Engineer: The target is a bacterial DUF5659 domain-containing protein, and the binder is a 79-residue minibinder.

Target sequence: MSNKKYAYNYDIEECNQLFKRGVFPIGCGKHNKTGNVFLVFCVSSRYLKVLNDIRFINSQGAENNRTPR

Starting design: GEESEEDRAFIRQLRRILRRARENKRYFIRRKRASGEEFDEEDEEAIRAGRKFLRRMERFLRRGNLYFTAEALAEFEED

Backbone model:
């Protein structure tokens, strides 16, 4: 029954890393309760692949105490 | 009030996000060209999507015509 899937990403630093790799959102929103901004991405194979790469690098960076840029 | 303050904070944060998205799109293009890599079909789609996103969000900031935010907020509260 689900034809389109959307991801709501609240981690703006992660979103900036997505931007650097050519992955961009389709829109944005504000959480009614917290006021936090989130970006809306189409869940595609590219989105998932790039996101997994970023999270893998971030987990290694935390272990190595190294931040990108 | 506080609602006005929250709206201003949201717009401020959104402007910041858009500026970084624009800079990072240019960075992505520049790095690919500098490395000598060719843009494949996925790269071209990504650039088009980034341009479309930036264009739509800039219109929102100027005219308040955000085509999907209210519905996204409702879906978000449920999920």
């Amino acid at each position: 029954m689900s034809n389109k899937k959307y991801a709501y990403n609240y981690d703006i630093e992660e979103c900036n890393q997505l931007f650097k790799r050519g992955v961009f959102p389709i829109g944005c929103g504000k959480h009614n309760k917290t006021g936090n901004v989130f970006l809306v991405f189409c869940v595609s194979s590219r989105y998932l692949k790039v996101l997994n790469d970023i999270r893998f690098i971030n987990s290694q960076g935390a272990e190595n105490n190294r931040t990108p840029r | 009030g506080e609602e006005s303050e929250e709206d201003r904070a949201f717009i401020r944060q959104l402007r910041r996000i858009l500026r970084r998205a624009r800079e990072n799109k240019r960075y992505f293009i520049r790095r690919k060209r500098a490395s000598g890599e060719e843009f494949d079909e996925e790269d071209e789609e990504a650039i088009r999507a980034g341009r479309k996103f930036l264009r739509r969000m800039e219109r929102f900031l100027r005219r308040g015509n955000l085509y999907f935010t209210a519905e996204a907020l409702a879906e978000f509260e449920e999920d």

How does the binder sit?

Analyst: The structures, and whether an edit strengthens, weakens or maintains binding, come from computation rather than measurement. Along the binder's first helix, F10, Q13, L14 and I17 cover target strand residues including C28, V37 and L39, while A21, N24, K25 and F28 meet the stretch from F19 to F24. In its second helix, A46, F53 and M57 lie against target G22, P25, G27 and C28. Binder E6, R20 and E42 form salt bridges with target K30, E13 and R46, respectively. The tail rests L73 on target F38 and F76 on target Y8.

Engineer: What does F53->I do in the binder's second helix?

Analyst: Predicted affinity falls. The phenylalanine lies over target P25 and G27, and with isoleucine the binder cannot be placed reliably. A flat ring probably covers this proline and glycine surface better than a shorter, branched chain.

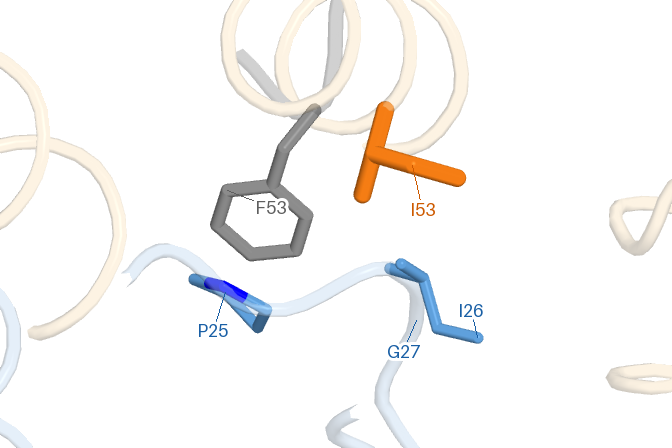
F53->I beside target P25, I26 and G27, with the old side chain gray, the new one orange and target residues blue. Each close-up shows one of several predicted models, with close polar atoms joined by dashes; the description keeps to bonds found in a majority of the models.

Engineer: And E75->A, in the tail?

Analyst: Predicted binding is essentially unchanged. Neither residue keeps hold of the target, so the charge seems dispensable. The edit is not kept.

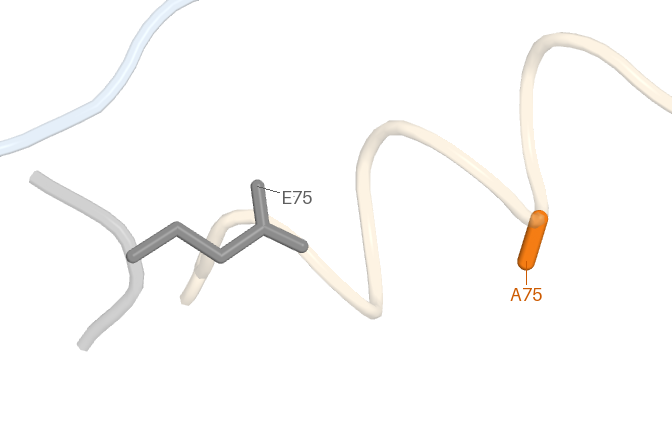
E75->A, with the old binder superposed on the new pose and no target residue near enough to show.

Engineer: What about Y67->P, in the loop after the second helix?

Analyst: Computed binding goes up, and this becomes the working design. Neither residue has a lasting target contact, and binder E6 loses its salt bridge to target K30, so contacts don't explain the gain. Proline may help by restricting the loop's backbone.

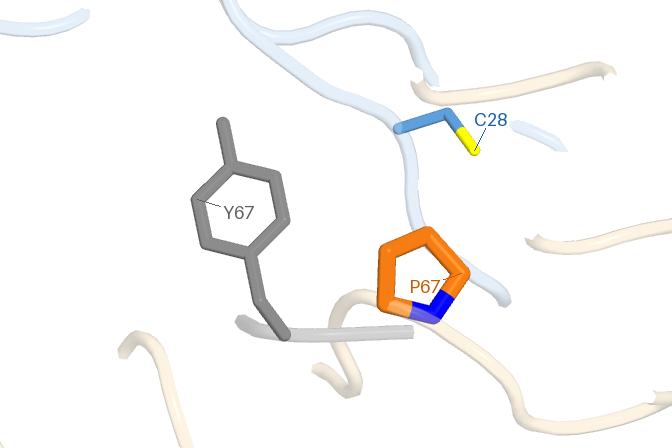
Y67->P near target C28, with the old binder superposed on the new pose.

Engineer: How does F28->W + A46->P fare, with one edit in each helix?

Analyst: Predicted affinity falls sharply. F28 lies against target K20, R21 and G22, and A46 also meets G22, but the variant has no dependable pose. Tryptophan could crowd the site and proline could distort the helix; this step can't separate the two.

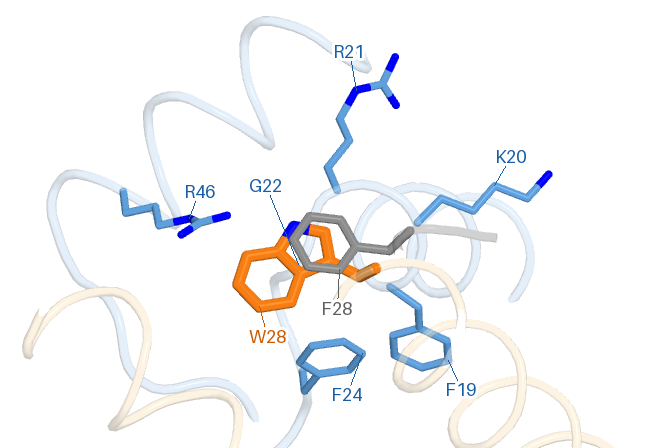
F28->W among target F19, K20, R21, G22, F24 and R46.

Engineer: What happens with E77->D, in the tail?

Analyst: Predicted affinity holds about level, and the working design stays. Neither acid engages the target. The salt bridge from binder R20 to target E13 and the contact from binder F28 to target K20 drop out, with no evident cost.

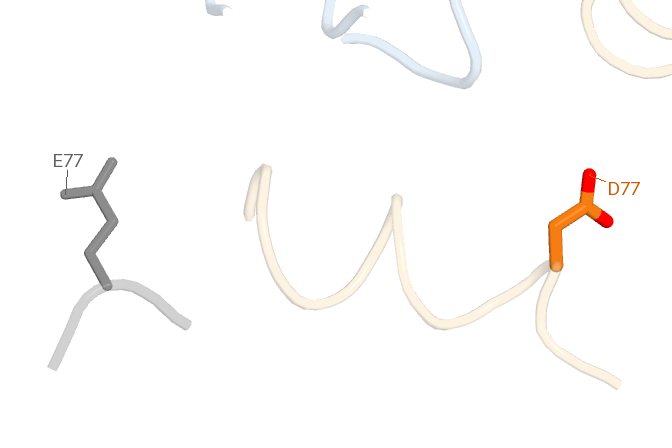
E77->D, with the old binder overlaid and no target residue within drawing range.

Engineer: And E42->V, in the second helix?

Analyst: Predicted binding is reduced. Valine still touches target R46 but cannot form glutamate's salt bridge, which suggests the negative charge matters here.

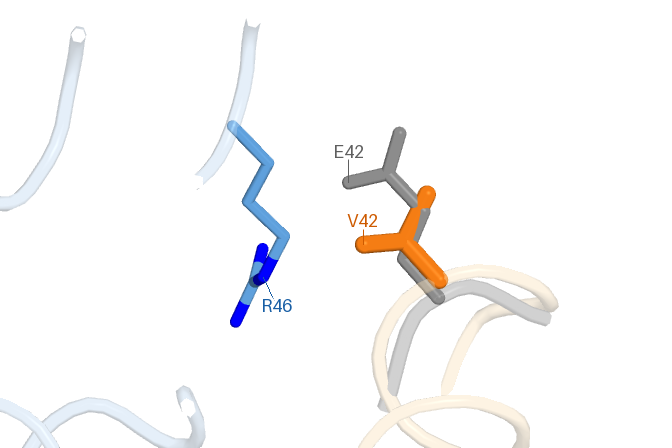
E42->V next to target R46.

Engineer: What comes of D7->E + A70->S?

Analyst: Computed binding stays about the same, so neither is kept. In the first helix, D7 grazes target K30, while the longer glutamate finds no regular partner. In the tail, serine trades alanine's faint contact with target F38 for faint ones with K30 and N32. All these contacts are marginal.

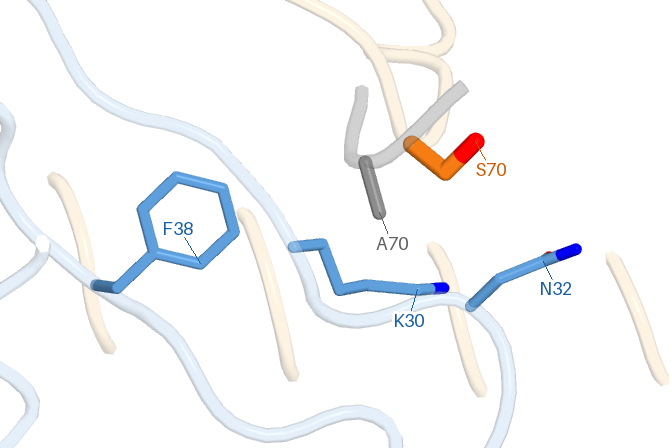
A70->S near target K30, N32 and F38.

Engineer: How about R20->Y, in the first helix?

Analyst: The predicted effect is negative. Tyrosine retains the contact with target N16 and reaches F19, but gives up arginine's salt bridge to E13; binder F28 also leaves target K20. Charge may suit this spot better than a ring, though the same contacts vanish harmlessly with E77->D, so that explanation is tentative.

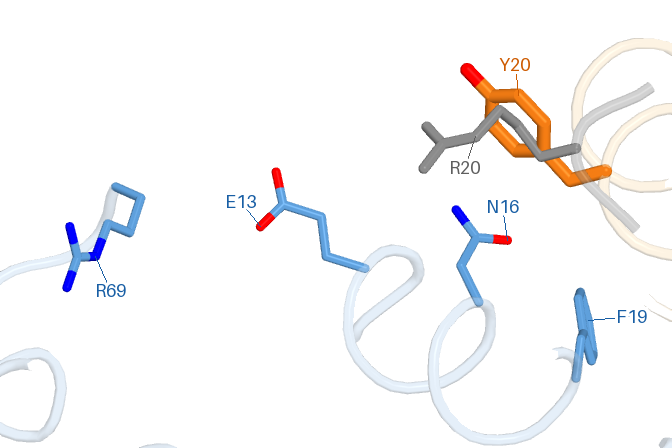
R20->Y with target E13, N16, F19 and R69.

Engineer: What does Q13->L + E42->M give?

Analyst: Predicted affinity decreases steeply. Q13 touches target V37 and E42 pairs with target R46, but with both made hydrophobic, no trustworthy pose emerges. Losing the acid fits the valine result, although neither edit is isolated here.

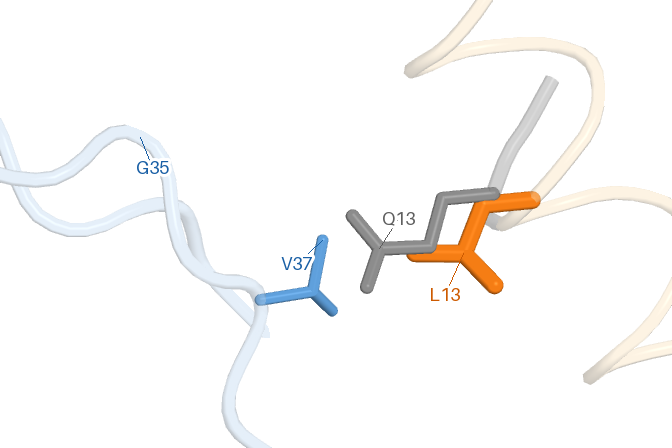
Q13->L beside target G35 and V37.

Engineer: And A46->L alone?

Analyst: Computed binding goes far down. Alanine sits against target G22, and with leucine the binder's placement becomes uncertain. The helix probably comes too close to the target backbone to leave room for a larger side chain.

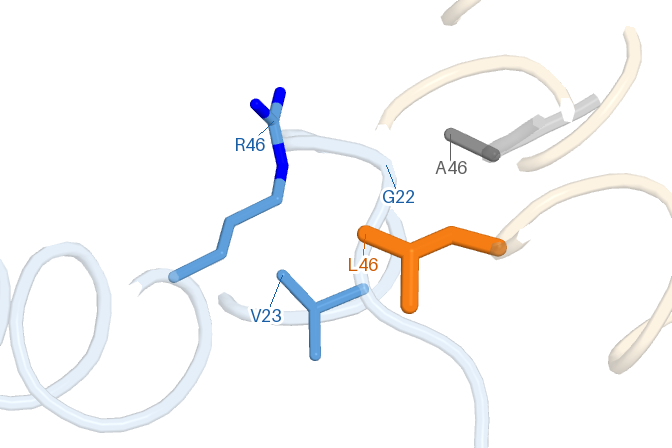
A46->L near target G22, V23 and R46.

Engineer: What about L73->P + E75->G, both in the tail?

Analyst: Predicted binding is improved, and the working design takes both. Leucine touches target F38, whereas proline meets target Y8; position 75 stays unengaged. Proline often sits well against aromatic rings, and glycine may let the tail turn, but the credit belongs to the pair.

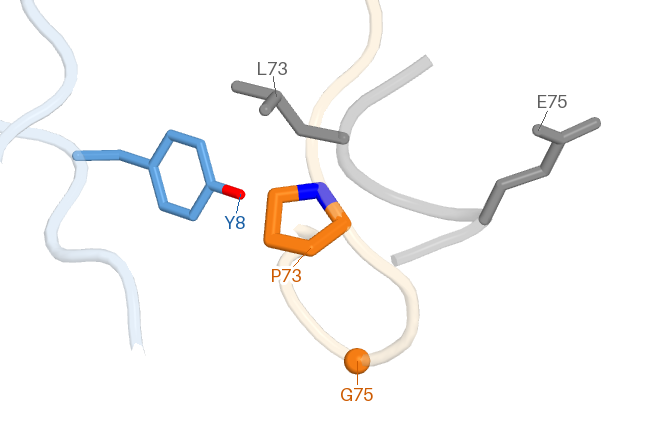
L73->P + E75->G near target Y8, with the old binder superposed on the new pose.

Engineer: What does K25->F do in the first helix?

Analyst: Predicted affinity rises, and the edit is carried forward. Both side chains touch target F24, but an aromatic ring is plausibly a better partner for it than a flexible, charged lysine. The gain comes despite binder L14 losing target C28, binder F53 losing G27, and binder D43 losing a salt bridge to R46.

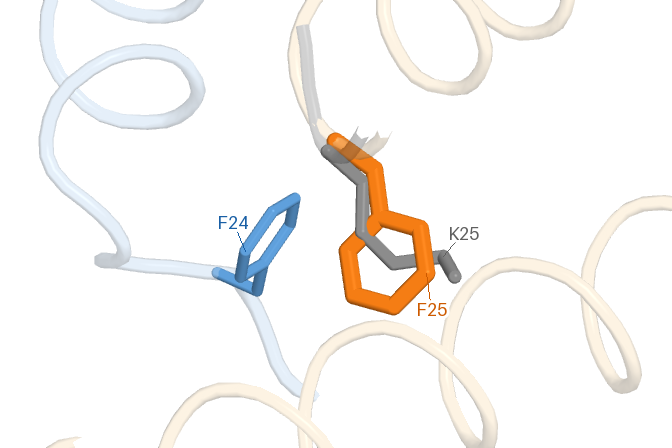
K25->F against target F24.

Engineer: How does D7->E + A46->T turn out?

Analyst: The predicted effect is strongly negative. Position 7 loses its light touch on target K30. Threonine keeps target G22, adds F24 and hydrogen-bonds to R46, while binder A72 gains target F38. Extra contacts evidently don't ensure a better fit. Given the leucine result and the neutral earlier step containing D7->E, crowding at 46 is the likelier cause, though unproven.

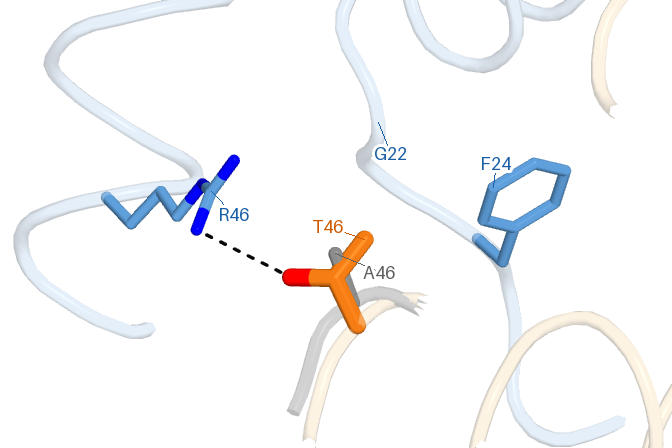
A46->T with target G22, F24 and R46.

Engineer: And E2->P, near the binder's N-terminus?

Analyst: Predicted affinity increases, so it joins the working design. Neither residue holds a target contact, which leaves the gain unexplained by the interface. Proline might steady the approach to the first helix.

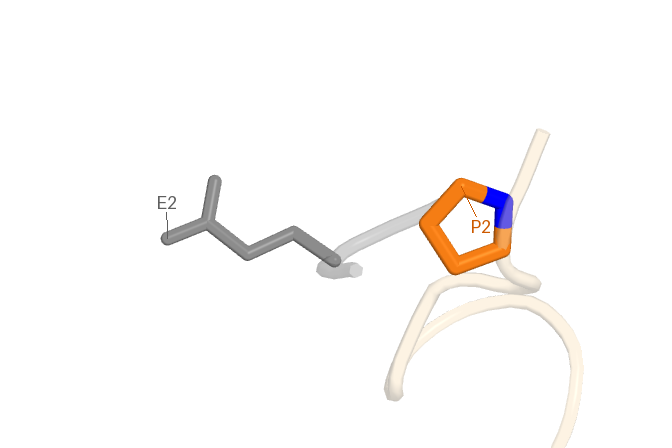
E2->P, with the old binder overlaid and no target residue close enough to appear.

Engineer: What about A74->L, in the tail?

Analyst: Predicted binding is roughly unchanged. Leucine reaches target Y8, which alanine doesn't, but extra hydrophobic contact there seems to add little. Alanine stays.

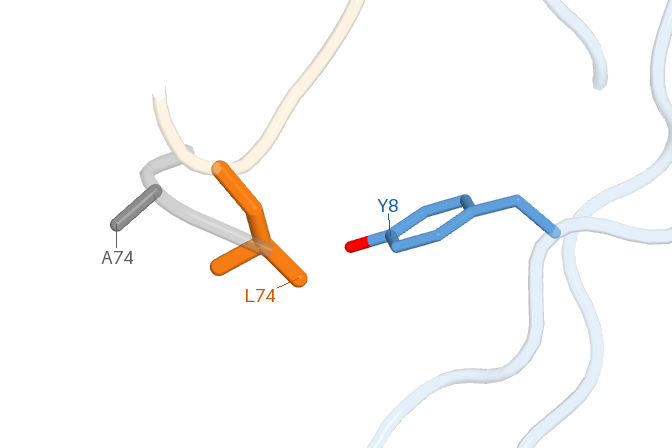
A74->L beside target Y8.

Engineer: What happens with A21->V, in the first helix?

Analyst: Predicted binding is greatly reduced. Alanine touches target F19, and valine touches both F19 and F24. Binder F53 gains target I26 and G27, while binder F28 loses K20. The branched side chain probably wedges into a tight space and disturbs the neighboring fit.

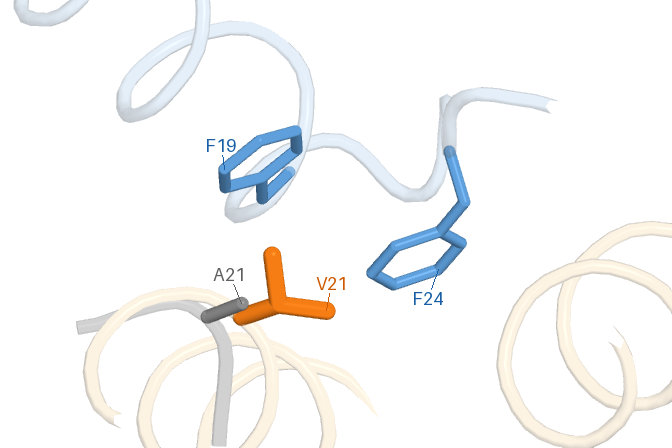
A21->V with target F19 and F24.

Engineer: And F76->L, in the tail?

Analyst: Computed binding hardly moves, and the edit is not kept. Leucine maintains the contact with target Y8, so a ring appears unnecessary. Elsewhere, binder A72 gains target F38 and binder D7 loses a salt bridge to K30.

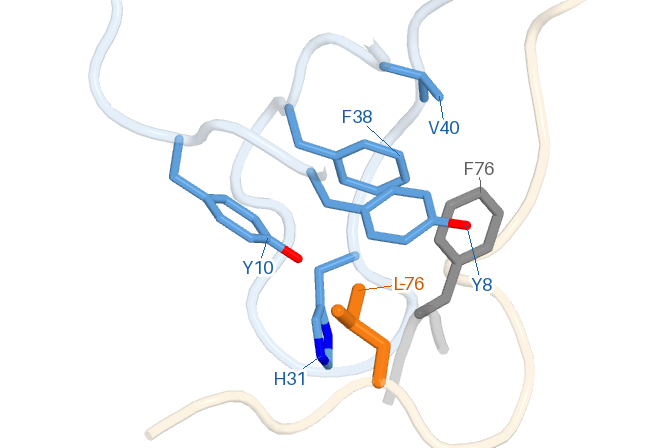
F76->L among target Y8, Y10, H31, F38 and V40.

Engineer: What does G50->V do in the second helix?

Analyst: Predicted affinity falls a long way. Glycine only brushes target F24, whereas valine presses against it and the binder shifts. Binder F53 gains target G27, but binder F28 loses K20 and R21. Having no side chain probably lets this helix sit close.

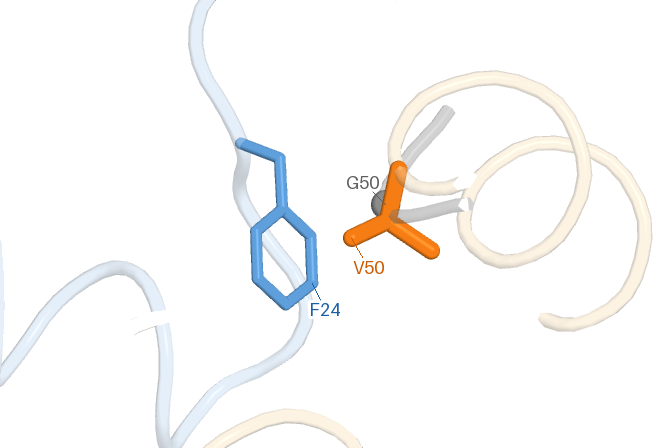
G50->V next to target F24.

Engineer: Which design comes out best overall?

Analyst: The one carrying E2->P + K25->F + Y67->P + L73->P + E75->G. Its predicted binding is greatly improved over the start, and its modelled interface is confident. In that model, binder D7 pairs with target K30, Y27 touches K20, F68 covers G27 and C28, and L14 again meets C28.

Final design: GPESEEDRAFIRQLRRILRRARENFRYFIRRKRASGEEFDEEDEEAIRAGRKFLRRMERFLRRGNLPFTAEAPAGFEED

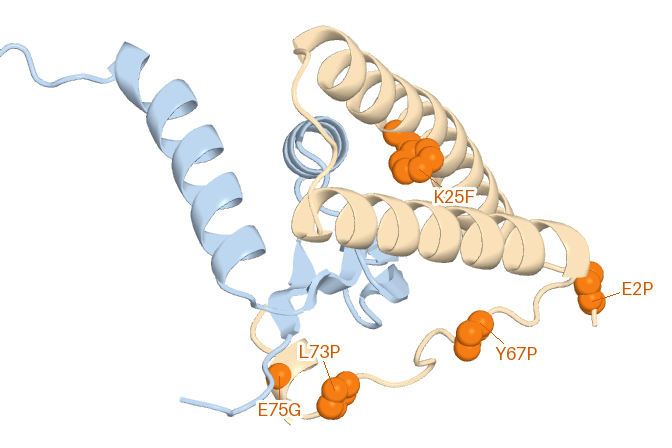
The whole final complex, with the target pale blue, the binder pale orange and side chains differing from the start as orange spheres.

Engineer: So what does this target want from a binder?

Analyst: The predictions favor a close fit around target F19 to G27, with binder phenylalanines at 25, against F24, and at 53, over P25. They favor very small residues at binder 21, 46 and 50, where every larger replacement tried goes with a large predicted loss, even when contacts are added. They also favor keeping binder E42 opposite target R46 and, less clearly for its charge, binder R20 opposite target E13.

Binder F10, L14, I17, F28 and M57 supply further hydrophobic contact, though none is tested alone. Away from the helices, the predictions favor prolines at 2 and 67, and P73 together with G75, while position 76 accepts phenylalanine or leucine. The main things to avoid are added bulk at the tight helix positions and hydrophobic replacements for the charged pair at 20 and 42.